Scientist: Which surface of N(4)-acetylcytidine amidohydrolase does this nanobody cover?

The target is: MLTKITFFERFEQDILSGAKTITLRDEAESHVFAGQILPVSTFEDDRWFCDIEVIEVVPVLFSELTEQHAAQENMTLPELRRVIQEIYPGLEQLFQIRFCLVQ

The starting binder is: QLQLQESGPGLVKPSETLSLTCTVSGGSVSSSGYLWGWIRQPPGKGLEWIGHIDDSGSTFYNPSLENRVTISVDTSKNQFSLKLSSVTAADTAVYYCAREDENSDLGPTGMVRGQGTLVTVSS

Here is the predicted structure of the unmutated complex.
């Protein structure tokens, strides 16, 4: 199980404002559970900036990605599919993690 | 198809400058929406972000390294580079060049990376 979750710093403001409540991760970063409280840090310098509560973890087959998944990543669906295959050639499954900020 | 390839010396003496080049093929270092960066993995440790350069030429560095790091782009060769000065044994690691997607959140492993190159700092 993960004991912390990490984002690039460029997403920090969106997380703190509540505008960002979803992340799409590979299997290695999917070992979290609903109700889990996780410290959140930046990847750039491992700086803690908030805690989150995991609301749900949903497996998403690559073949079943939707335009909503792509919009959450600020892409069109063809772009999201292309980017995922560039990063993870042949990957069949991702994990959508929904979370909320712990005040 | 996009490919990133690291090149440079695998052995660097203490106090000298580590210098690596990343050659990009199947894509352009000038493309908007991407960041061109360097990460490293010391033996037995996790990934460490070194820094990146955006399409406007602005650089951002890990604060723990920033006084020693320079990242630059050569658009005519479709390359970007890393210089890390005043190296010590602590800088021994596998170095990766990477493309970060500026707007999508696929986590720290959600980057296109080269195969990596071991750089050993030793006298």

Colleague: It covers an aromatic patch at target F8 and F43, the basic residues R10, K20 and R25, and a stretch from E73 to Y88. The binder's CDR3 makes most contacts, while its framework lies against target F43 to D45. Numbering is sequential along each chain, not an antibody scheme. All structures and outcomes here are computed, and none has been checked by experiment.

Scientist: What does E102W/G107M do? Binder E102 hydrogen-bonds through backbone to target R10, while G107 grazes target F8, L24, R25 and E29.

Colleague: Predicted binding is far weaker. W102 adds packing against R10 and M107 meets target D26 and Y88, but binder D105 loses its salt bridge to R25, and framework I39 and L47 leave target F43. The extra bulk may displace the loop, though neither substitution is isolated.

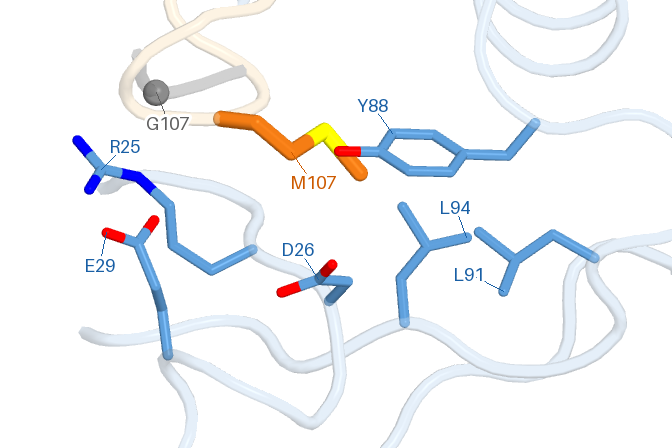
G107M near target R25, D26, E29 and Y88, with the old side chain gray, the new one orange and target residues blue. Only one of the repeated predictions is pictured each time, with dashes for its possible hydrogen bonds; the text follows the consensus of the predictions, so the two can differ.

Scientist: And E100A? That glutamate rests on target F8 and forms a salt bridge with R10.

Colleague: It is expected to hurt. Alanine only brushes F8, and binder I39 and L47 again leave target F43. Losing the charge pair is the likely cost.

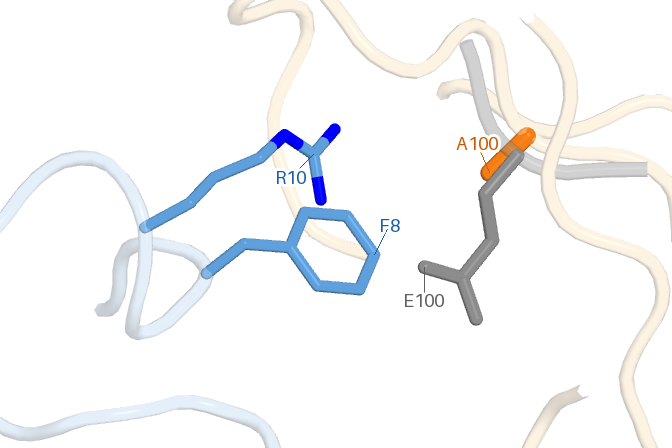
E100A beside target F8 and R10.

Scientist: E100L/L106I changes that glutamate along with the leucine touching target L24. How does it fare?

Colleague: It ranks far lower. The model cannot place the binder reliably, so there are no contacts to explain the drop.

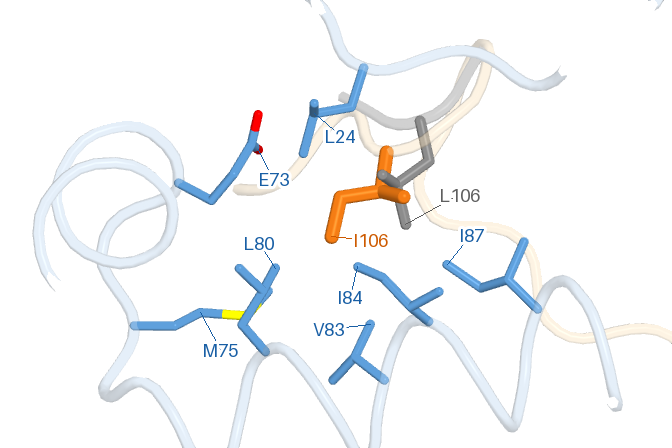
L106I among target L24, M75, L80, V83, I84 and I87.

Scientist: What about T109D, where the threonine hydrogen-bonds to target Y88?

Colleague: Predicted affinity is about the same, so the start remains the current lead. D109 has a backbone hydrogen bond to Y88 and sits near target D26 and E29, whose like charges appear tolerated.

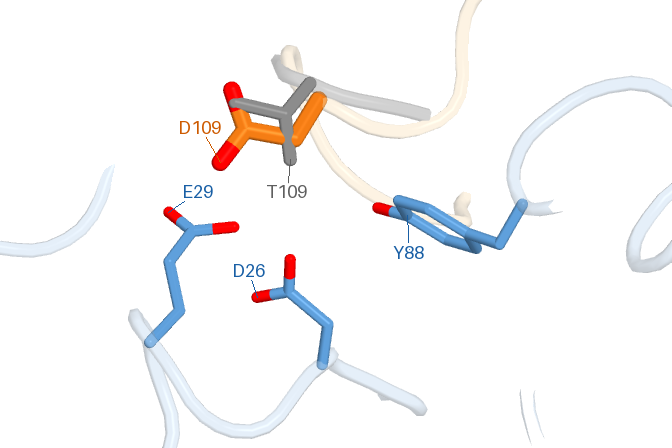
T109D near target D26, E29 and Y88.

Scientist: E100V/L106E replaces the binder's partners for target F8, R10 and L24. What happens?

Colleague: By the model, it is much less likely to bind, and no dependable arrangement emerges. Removing a salt bridge while putting a charge in greasy surroundings could be responsible.

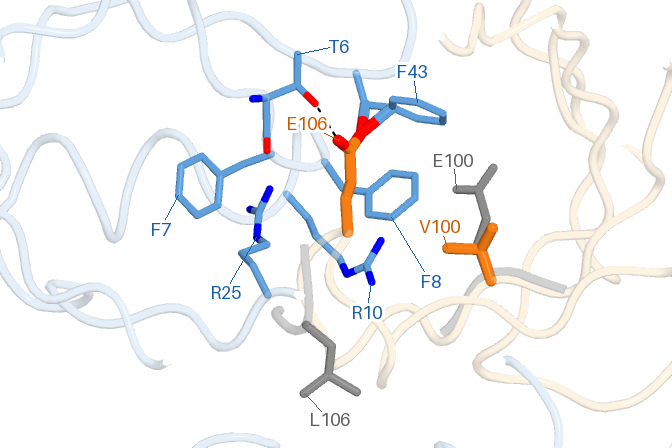
E100V/L106E with target F8, R10, R25 and F43, the old binder overlaid on the new pose.

Scientist: And E102I, at the position with a backbone bond to target R10?

Colleague: The ranking hardly moves, and the substitution is not kept. Isoleucine preserves that bond, suggesting the glutamate side chain is dispensable.

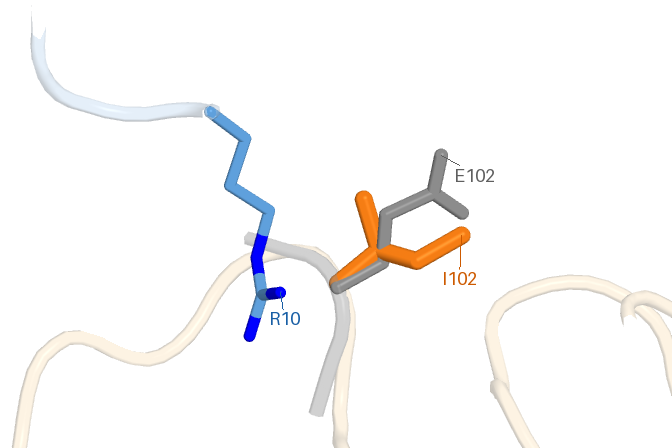
E102I beside target R10.

Scientist: How about D105Y/L106F? D105 contacts target F7 and F11, pairs with K20 and R25, and hydrogen-bonds to T23 and E73. L106 touches target L24.

Colleague: Predicted affinity is lower. F106 gains contact with target L80, V83, I84 and I87, and Y105 makes hydrogen bonds, but both salt bridges disappear. Added packing may not repay that loss, although the two effects cannot be separated.

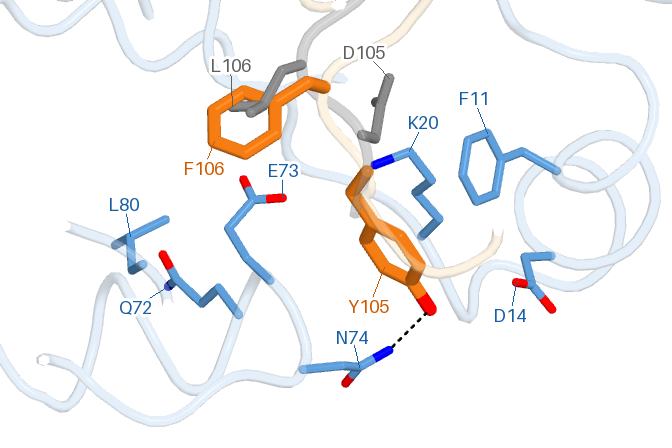
D105Y/L106F among target F11, K20, E73, N74 and L80.

Scientist: What of T109F/M111D? T109 bonds to target Y88, and M111 lies against target F8.

Colleague: This is expected to hurt badly, leaving the binder's placement uncertain. Aspartate is plausibly a poor neighbour for F8's ring, but the bulky F109 could also contribute.

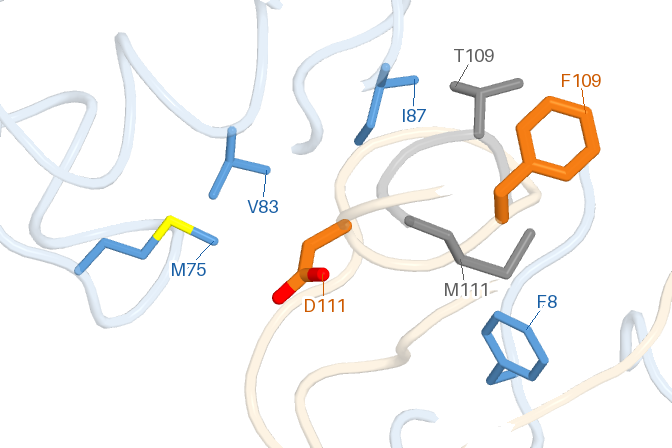
T109F/M111D with target F8, M75, V83 and I87, the old binder overlaid on the new pose.

Scientist: And S104N, replacing a serine that rests against target E73?

Colleague: That variant ranks lower. Asparagine contacts target M75 instead, and its polar amide may suit that greasy side chain poorly.

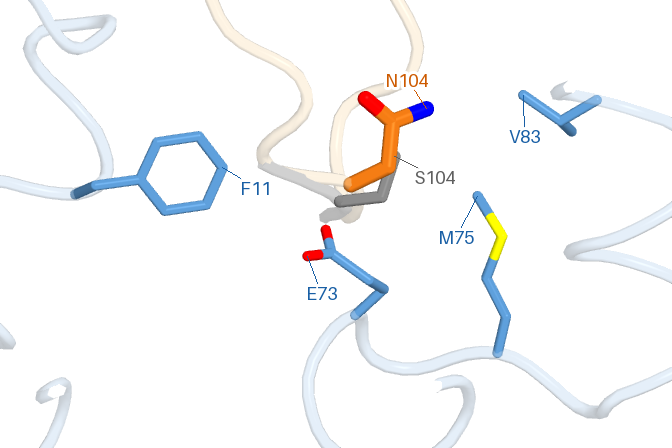
S104N near target F11, E73, M75 and V83.

Scientist: E102A/T109G trims the residues bonded to target R10 and Y88. What follows?

Colleague: Weaker predicted binding. Both positions still make backbone hydrogen bonds to those partners, so the contacts offer little explanation. Glycine might make the loop too flexible.

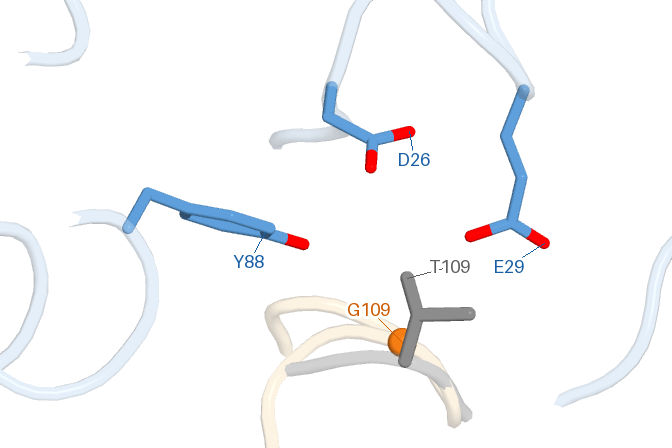
T109G near target D26, E29 and Y88.

Scientist: In CDR1, L35 leans on target R10. What does L35Y do?

Colleague: Predicted affinity is higher, and this becomes the current lead. Tyrosine also lies against R10. An aromatic ring may suit arginine's flat, charged group better than leucine does.

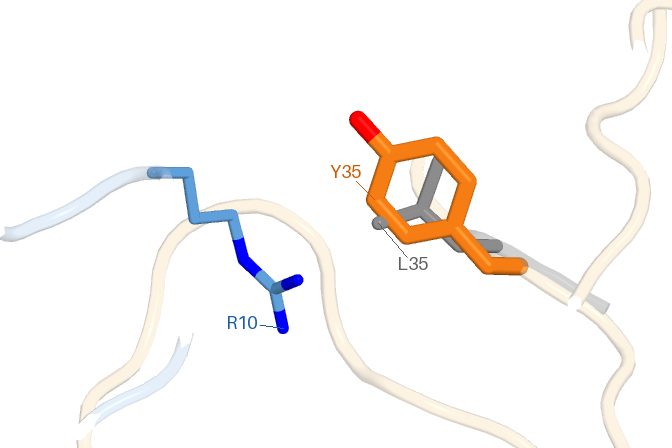
L35Y beside target R10.

Scientist: With Y35 in place, what about D101N/T109D? D101 has a backbone bond to target R10, and T109 bonds to target Y88.

Colleague: It ranks lower than the current lead. Both positions keep those partners, with D109 near target D26 and E29, but binder D105 loses its salt bridge to target R25 and its bond to E73. Since T109D alone was neutral earlier, D101N or the combination may be shifting the loop.

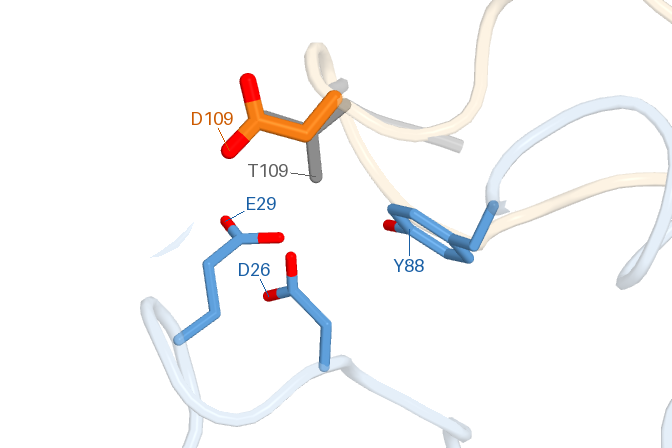
T109D, from D101N/T109D, near target D26, E29 and Y88.

Scientist: And F60K/T109D? F60, in CDR2, has no consistent target contact, while T109 has its bond to Y88.

Colleague: The pair is expected to help, and both substitutions join the current lead. K60 forms a salt bridge with target E9, and D109 rests against target D26 and E29 despite their charge. Given the neutral result for T109D, the new bridge is the likelier cause, though F60K never appears alone.

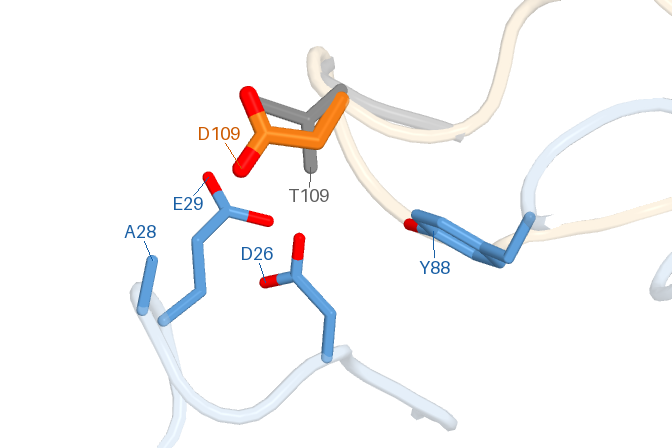
T109D, from F60K/T109D, near target D26, A28, E29 and Y88.

Scientist: What about S104L? In the current lead, the serine only skims target F11, E73 and M75.

Colleague: Predicted binding is stronger, and it is carried forward. Leucine nestles against target M75 and V83, while binder D109 eases off D26 and E29. Since similarly sized asparagine ranked lower, this spot seems to reward hydrophobicity more than bulk.

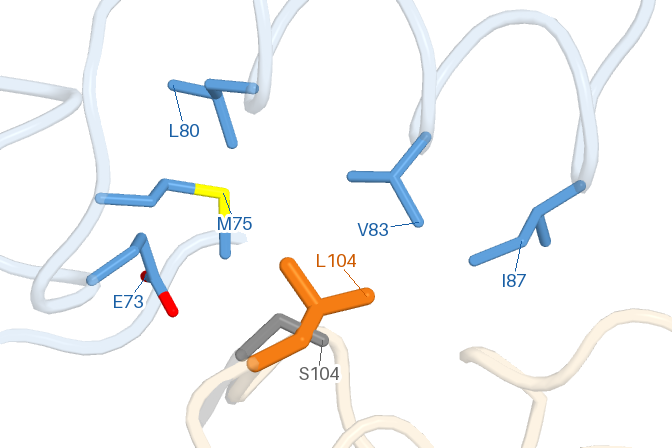
S104L among target E73, M75, L80, V83 and I87.

Scientist: Which design ranks highest overall?

Colleague: The one carrying L35Y/F60K/S104L/T109D, which ranks far above the start and has a confidently predicted interface.

Its sequence is: QLQLQESGPGLVKPSETLSLTCTVSGGSVSSSGYYWGWIRQPPGKGLEWIGHIDDSGSTKYNPSLENRVTISVDTSKNQFSLKLSSVTAADTAVYYCAREDENLDLGPDGMVRGQGTLVTVSS

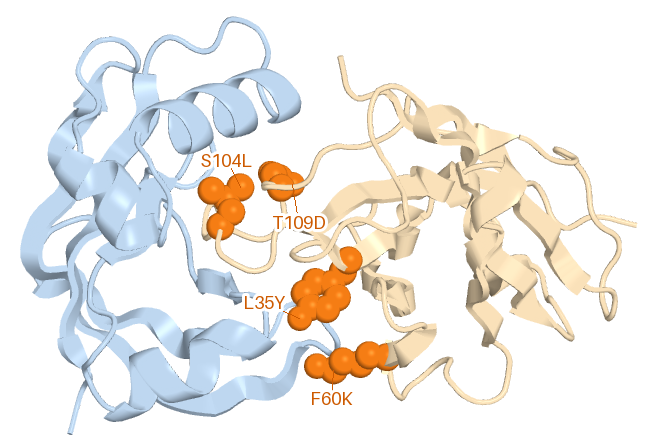
The final complex, with the target pale blue, the binder pale orange and the side chains that differ from the start as orange spheres.

Scientist: So what does this target want from a binder?

Colleague: The predictions favor complementary charges: binder E100 against target R10, D105 against K20 and R25, and probably K60 against E9. They also favor an aromatic ring at binder position 35 beside target R10, and a hydrophobic side chain at 104 against target M75 and V83. The best design retains L106 on target L24, M111 on F8, and framework packing around F43.

Binder positions 102 and 109 are more forgiving, accepting isoleucine and aspartate respectively. The predictions argue against removing the acid at 100 or placing an amide at 104. Less certainly, because the evidence comes from paired substitutions, they disfavor losing the acids at 101 and 105, adding bulk at 107, or putting a negative charge at 106 or 111.